# Nanobody mutations against a Bythopirellula helix-turn-helix domain protein

The target is a helix-turn-helix domain protein from Bythopirellula.

Target sequence: MDIYSEDRITLNQLAKECSRNPSTIWRWHLNGVRGVKLETYVEGGCRFTSRQAHRRFQQRCTDAANGTSPQPKTSIQRERDIQRAEAELAEMGL

Starting nanobody, numbered sequentially along the chain: QVQLVESGGGLVQAGGSLTLSCVASGRTSSIKALGWFRQAPGKEREFVAAIEVSTGVTNYADSVKGRFTISRDDAKNTVYLQMNSLKPEETAVYYCAAFVSSPGGESSEDDIYWGQGTQVTVSS

All structures here, and all judgments of whether a mutation strengthens, weakens or preserves binding, come from computation rather than measurement.

## Step 1: Val57→Gln and Glu106→Asp

The starting design is the current lead. Its Val57, in CDR2, rests against target Val42, Cys46 and Arg47, while Glu106, in CDR3, has no lasting contact. What happens when they become glutamine and aspartate?

Predicted binding is reduced, and the variant cannot be placed reliably. A longer, polar residue may fit poorly at 57, but this pair cannot separate the two effects.

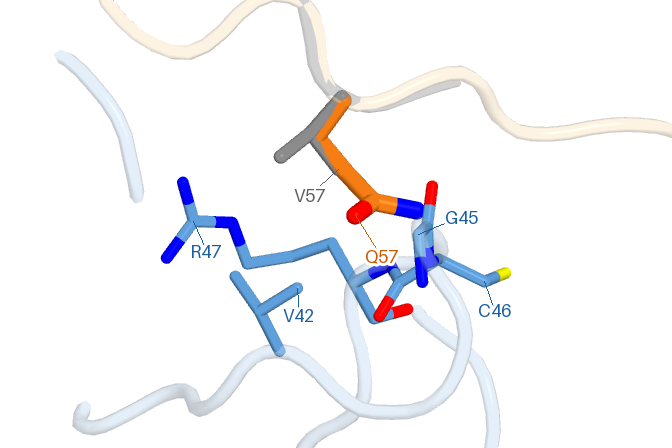
Val57→Gln near target Val42, Cys46 and Arg47, with the old side chain gray, the new one orange and target residues blue. Only one of the repeated predictions is pictured each time, with dashes for its possible hydrogen bonds; the text counts only contacts that most of the models share.

## Step 2: Glu52→Trp and Ile112→Thr

Glu52, in CDR2, lies against target Trp26, hydrogen-bonds to His29 and forms a salt bridge with Arg47. Ile112, in CDR3, touches target Ser23. How do tryptophan and threonine fare here?

The pair is predicted to be strongly deleterious, with no dependable binding mode. Tryptophan may be too bulky to preserve the polar contacts, although the smaller threonine could also be responsible.

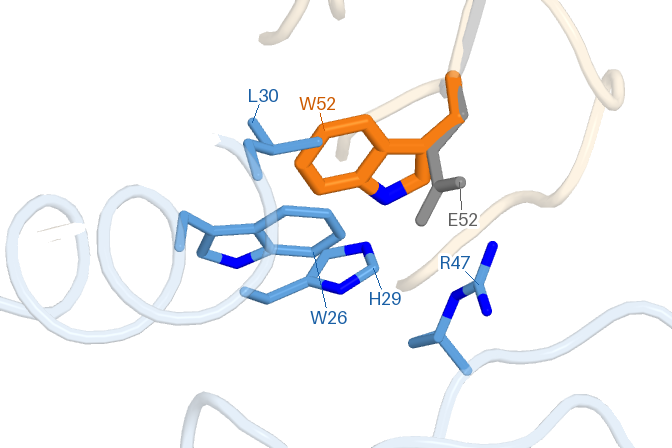
Glu52→Trp beside target Trp26, His29, Leu30 and Arg47.

## Step 3: Ser102→Thr

Ser102, in CDR3, touches target Asn31 and hydrogen-bonds to it through the binder's backbone. Does an added methyl group matter?

Predicted binding is essentially unchanged, and the lead stays. Thr102 only grazes Asn31, suggesting that this contact contributes little.

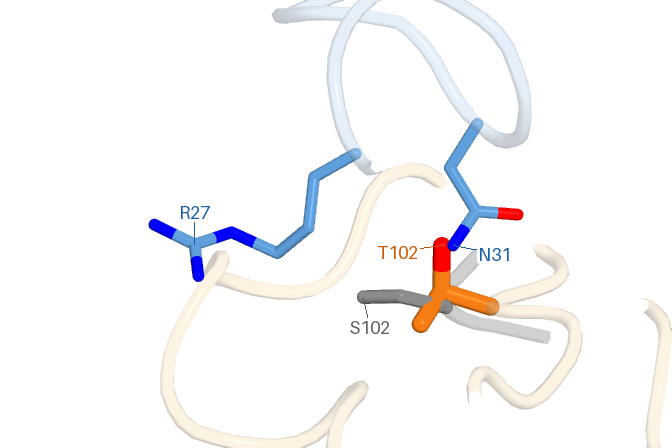
Ser102→Thr with target Arg27 and Asn31.

## Step 4: Ser108→Ala and Asp111→Leu

In CDR3, Ser108 brushes target Arg27, while Asp111 lies against that arginine and forms a salt bridge with it. What follows when both become nonpolar?

The variant is predicted to bind more weakly. Neither new residue keeps a steady contact, and the nanobody shifts: its Ala33 gains contact with target Leu30, while its Ser102 loses the bond to target Asn31. Losing the salt bridge is a plausible cause, though neither mutation is tested alone.

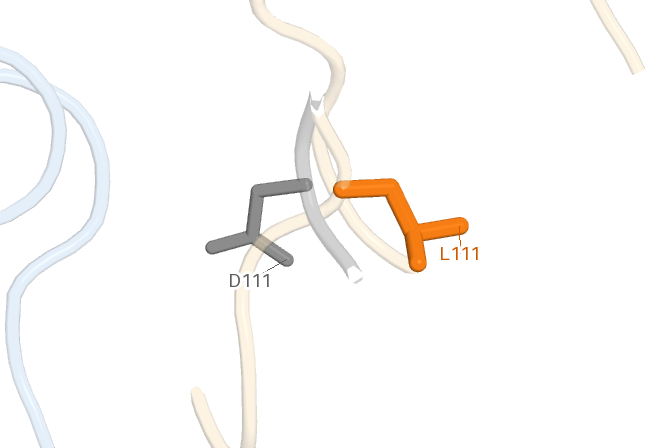
Asp111→Leu, with no target residue near enough to be drawn.

## Step 5: Val57→Gln

Binder Val57 sits against target strand residues Val42, Cys46 and Arg47. What does glutamine do there when Glu106 is left in place?

The mutation is predicted to be deleterious, and the docking is uncertain. It therefore suffices to explain the direction of step 1, perhaps because a long polar side chain is hard to accommodate against these strands.

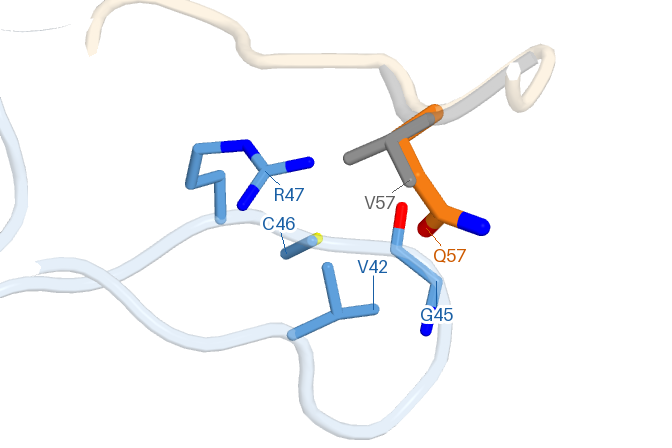
Val57→Gln with target Val42, Gly45, Cys46 and Arg47.

## Step 6: Asn59→Phe and Phe99→Gly

Asn59, in CDR2, contacts target Trp26 and Arg47 and hydrogen-bonds to the arginine's backbone. Phe99, in CDR3, covers target Ser23, Trp26 and Leu30. What comes of adding a ring at 59 and removing one at 99?

Predicted binding is reduced, and no convincing pose emerges. Phenylalanine cannot form the amide's hydrogen bond, and glycine has no side chain to cover the helix, so either could be at fault.

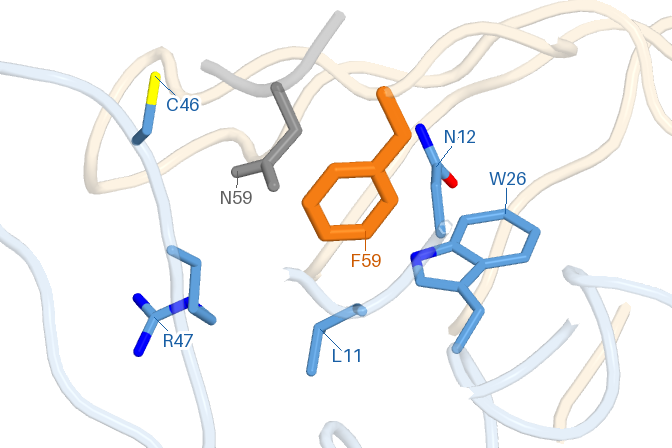
Asn59→Phe near target Asn12, Trp26, Cys46 and Arg47.

## Step 7: Ile112→Tyr

Binder Ile112 rests on Ser23 of the target helix. How does tyrosine compare?

This variant is predicted to bind more weakly, and its placement is unreliable. The large ring may lack room against the helix.

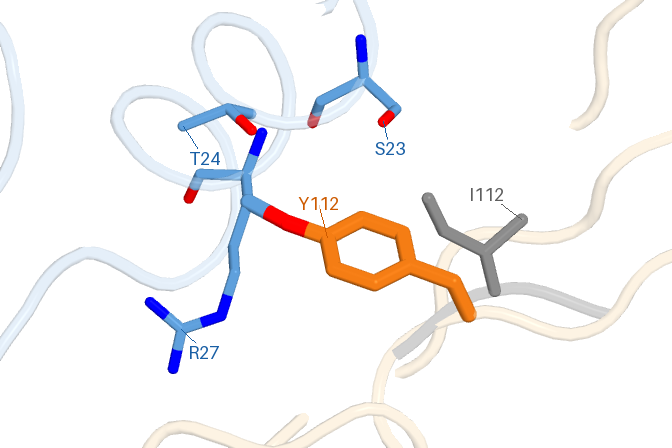
Ile112→Tyr beside target Ser23, Thr24 and Arg27.

## Step 8: Asn59→Tyr

Binder Asn59 touches target Trp26 and Arg47 and bonds to the latter's backbone. What does an aromatic residue with its own hydrogen-bonding group do here?

Predicted binding is sharply reduced, with no trustworthy pose. Tyrosine's hydroxyl lies much farther out than asparagine's amide, so the site probably needs a compact polar group. That reading also fits step 6.

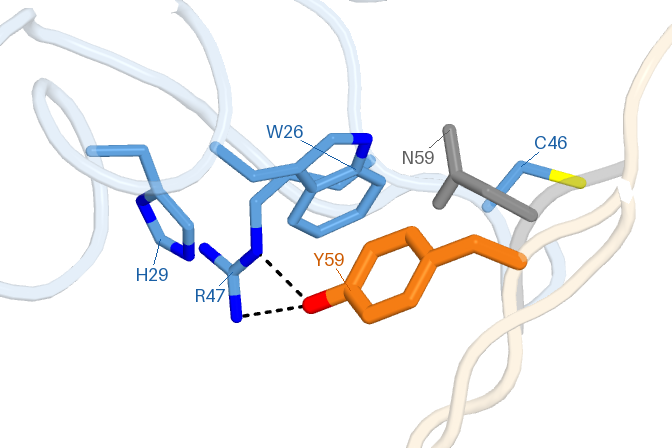
Asn59→Tyr among target Trp26, His29, Cys46 and Arg47.

## Step 9: Phe99→Ile

The ring of binder Phe99 spans target Ser23, Trp26 and Leu30. What happens with a branched aliphatic side chain?

The mutation is predicted to be neutral and is not kept. Ile99 retains Trp26 and Leu30 but loses Ser23. Elsewhere, binder Phe37 reaches target Pro22, and the backbones of binder Gly105 and Ser108 bond to target Arg34 and Arg27, respectively. Hydrophobic cover seems to matter more than aromaticity, though the added contacts may compensate.

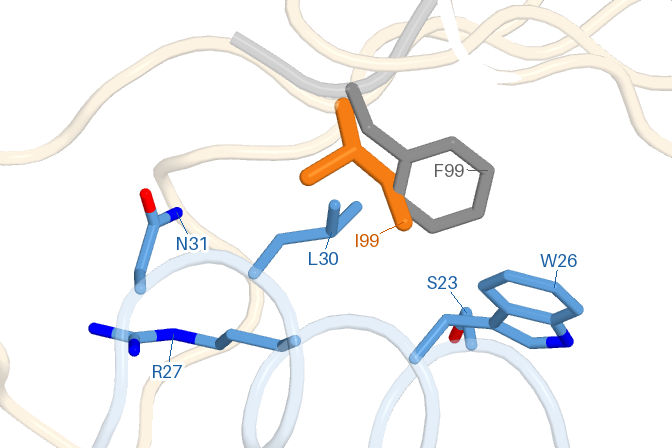
Phe99→Ile facing target Ser23, Trp26 and Leu30.

## Step 10: Ser102→Val

Binder Ser102 touches target Asn31 and bonds to it through its backbone. What if valine replaces this small polar residue?

Predicted binding stays about level, so the lead stands. Val102 makes only glancing contact with Asn31, and the serine hydroxyl appears dispensable.

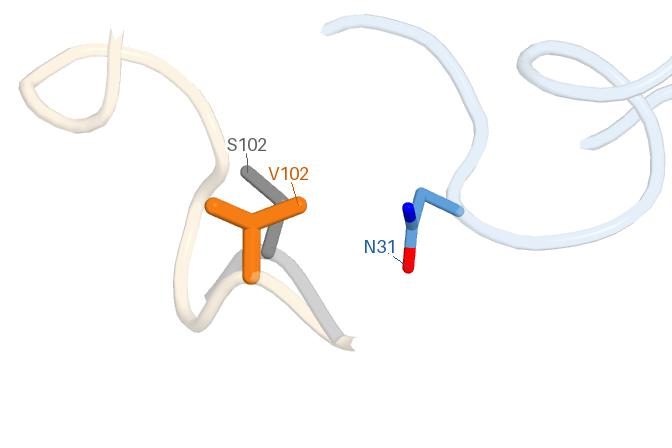
Ser102→Val next to target Asn31.

## Step 11: Ala50→Met

Ala50, in CDR2, presents a methyl group to target Trp26. What does a longer side chain do?

The mutation is predicted to be beneficial, and this variant becomes the current lead. Met50 still contacts Trp26, and its flexible, nonpolar chain probably fills the space beside the ring more fully. Binder Ala33 and Phe37 also gain contacts with target Leu30 and Pro22, respectively, and binder Ser107 hydrogen-bonds to target Arg27.

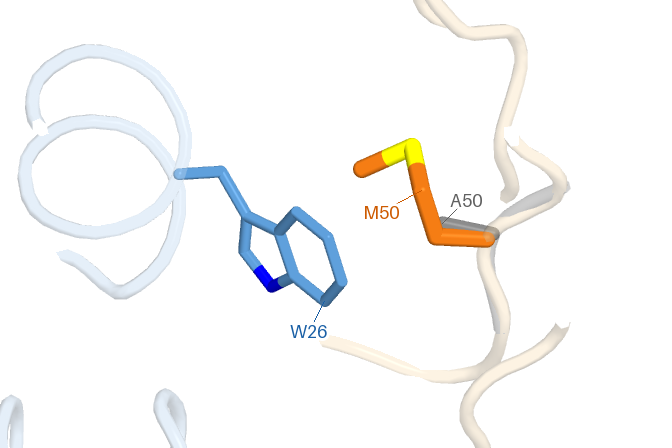
Ala50→Met against target Trp26.

## Step 12: Glu109→Asp

In the current lead, CDR3 residue Glu109 forms a salt bridge with target Arg27. Does shortening it make a difference?

Predicted binding is unchanged, and Glu109 stays. Asp109 keeps the bridge, and binder Asp111 gains one with the same arginine. Binder Phe37 loses target Pro22, and binder Ser107 loses a bond to the backbone of target Gly32. Either acid seems able to serve.

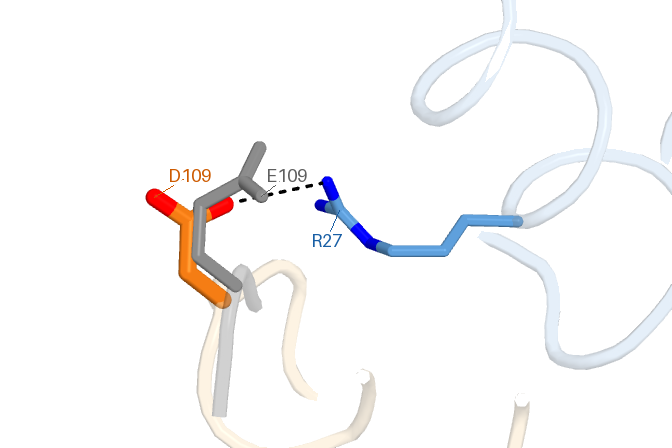
Glu109→Asp with target Arg27.

## Step 13: Val57→Ala

Binder Val57 still contacts target Val42, Cys46 and Arg47. What is the effect of trimming it to alanine?

The variant is predicted to bind more tightly and takes over as the current lead. Ala57 retains only Val42, and the binder's Phe37 and Ser107 lose their contacts with target Pro22 and Gly32. These losses do not explain the gain. Taken with the glutamine result, it suggests that space here is limited.

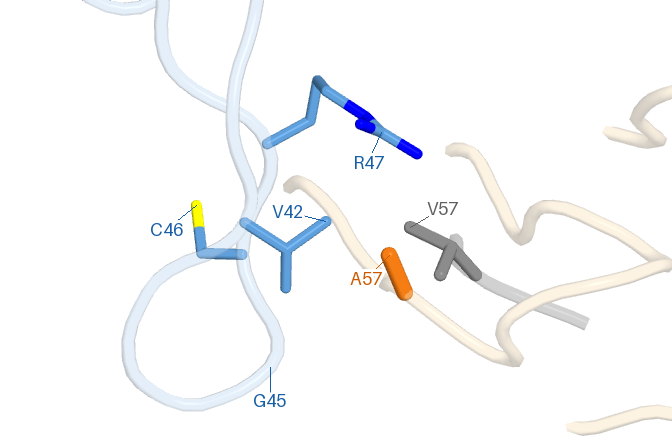
Val57→Ala near target Val42, Cys46 and Arg47.

## Step 14: Glu52→Tyr and Thr58→Ala

Binder Glu52 touches target Trp26, hydrogen-bonds to His29 and pairs with the charge of Arg47. Thr58, also in CDR2, shares a backbone hydrogen bond with target Gly45. How do tyrosine and alanine perform together?

Predicted binding is improved, and both mutations enter the current lead. Tyr52 lies against target Trp26 and Leu30 and hydrogen-bonds to His29 and Arg47, while Ala58 just skims Gly45.

The nanobody also shifts. Its Phe37 gains target Pro22 and Trp26, and its Lys32 loses packing against target Leu30. Its Phe47 trades packing on target Asn12 and Pro22 for a backbone hydrogen bond to Asn12. Tyrosine plausibly helps by combining a ring with a polar tip, but the gain belongs to the pair.

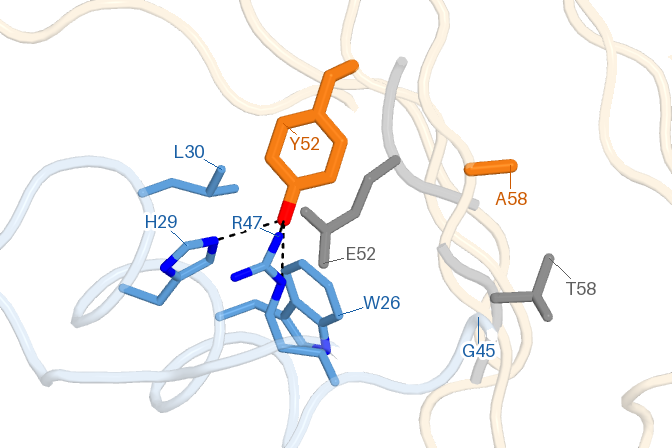
Glu52→Tyr and Thr58→Ala with target Trp26, His29, Leu30, Gly45 and Arg47.

## Step 15: Ser102→Glu

Binder Ser102 now simply rests against target Asn31. How does a negative charge affect that contact?

The mutation is predicted to be neutral and is left out. Like threonine and valine, glutamate has only marginal contact with Asn31, pointing to a tolerant position.

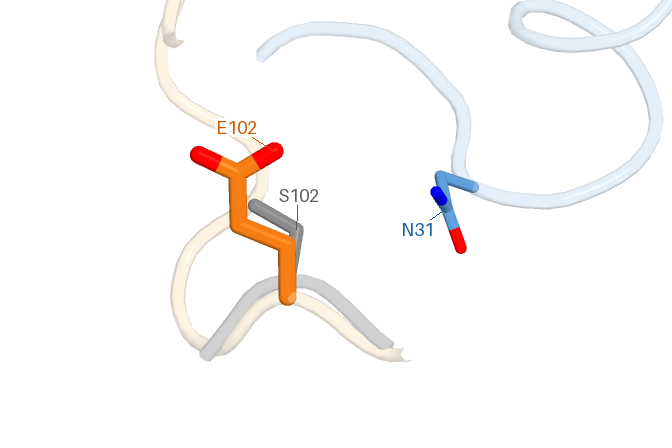
Ser102→Glu beside target Asn31.

## Step 16: Tyr52→Gln

Binder Tyr52 contacts target Trp26 and Leu30 and bonds to His29 and Arg47. What happens with glutamine, which can also form hydrogen bonds?

The variant is predicted to bind far more weakly and has no well-defined pose, so tyrosine stays. Glutamine offers neither tyrosine's ring nor the original glutamate's charge, suggesting that hydrogen-bonding ability alone is insufficient.

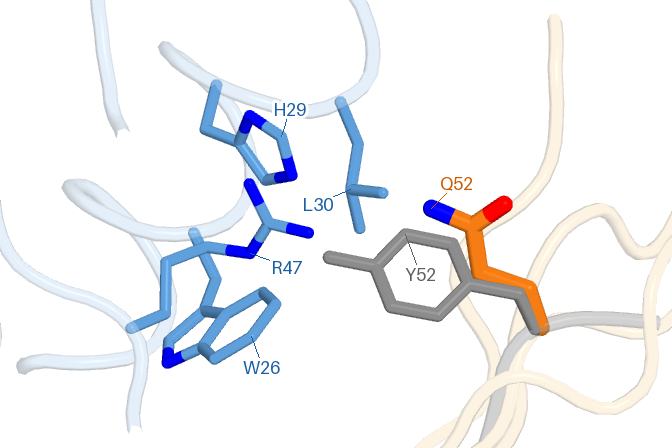
Tyr52→Gln among target Trp26, His29, Leu30 and Arg47.

## Step 17: Gly105→Phe

Gly105, in CDR3, lightly touches target Arg34. What does a large ring do there?

Predicted binding is about the same, and glycine is retained. Phe105 merely brushes target Arg34 and Arg84, probably burying too little surface to matter.

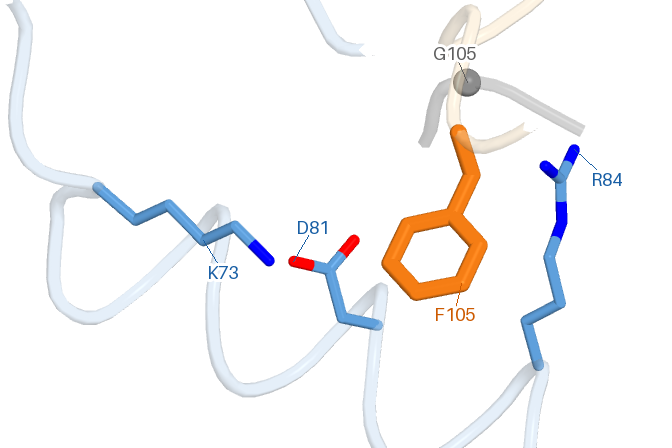
Gly105→Phe near target Lys73, Asp81 and Arg84.

## Step 18: Phe99→His and Glu106→Trp

Binder Phe99 now covers target Ser23, Trp26, Arg27 and Leu30, while binder Glu106 grazes Arg27. What do histidine and tryptophan bring?

The pair is predicted to be highly deleterious, and no reliable complex is obtained. Histidine may be too polar for a site that accepts isoleucine, but a contribution from the bulky Trp106 cannot be excluded.

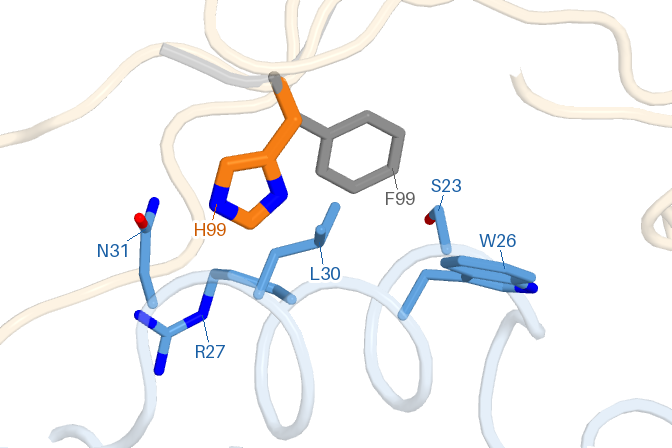
Phe99→His facing target Ser23, Trp26, Arg27 and Leu30.

## The resulting design

The best design comes from step 14 and carries Ala50→Met, Glu52→Tyr, Val57→Ala and Thr58→Ala. It is predicted to bind much more tightly than the starting nanobody, and its interface is modelled with confidence.

Final sequence: QVQLVESGGGLVQAGGSLTLSCVASGRTSSIKALGWFRQAPGKEREFVAMIYVSTGAANYADSVKGRFTISRDDAKNTVYLQMNSLKPEETAVYYCAAFVSSPGGESSEDDIYWGQGTQVTVSS

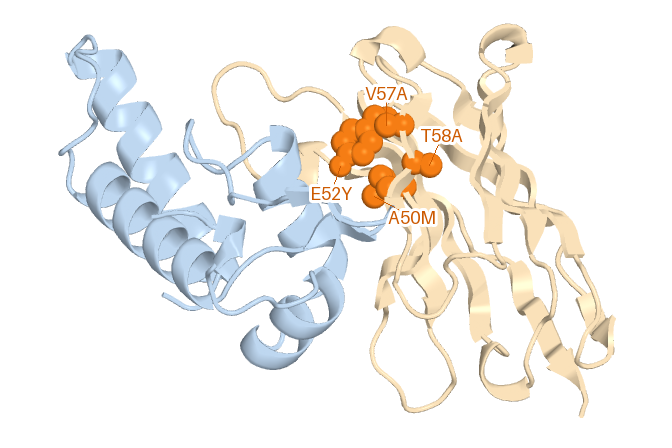
The whole final complex, with the target pale blue, the binder pale orange and side chains that differ from the start as orange spheres.

## What this target wants from a binder

The predictions favor nonpolar cover over the target helix bearing Trp26 and Leu30. Binder Phe37, Phe47, Met50, Tyr52, Asn59 and Phe99 all meet Trp26. Methionine is preferred to alanine at 50, and either phenylalanine or isoleucine serves at 99.

Around this core, the predictions favor well-placed polar groups: tyrosine at binder position 52 for target His29 and Arg47, a compact asparagine at 59 for Arg47, and probably an acid at 111 for Arg27. Position 57 does best with a small residue, while 102 and 105 tolerate the changes tried and 109 accepts either acid.

The predictions argue against glutamine at binder positions 52 or 57 and tyrosine at 59 or 112. Trp52, Phe59, Gly99, His99, Trp106, Leu111 and Thr112 also call for caution, though each appears only alongside another mutation.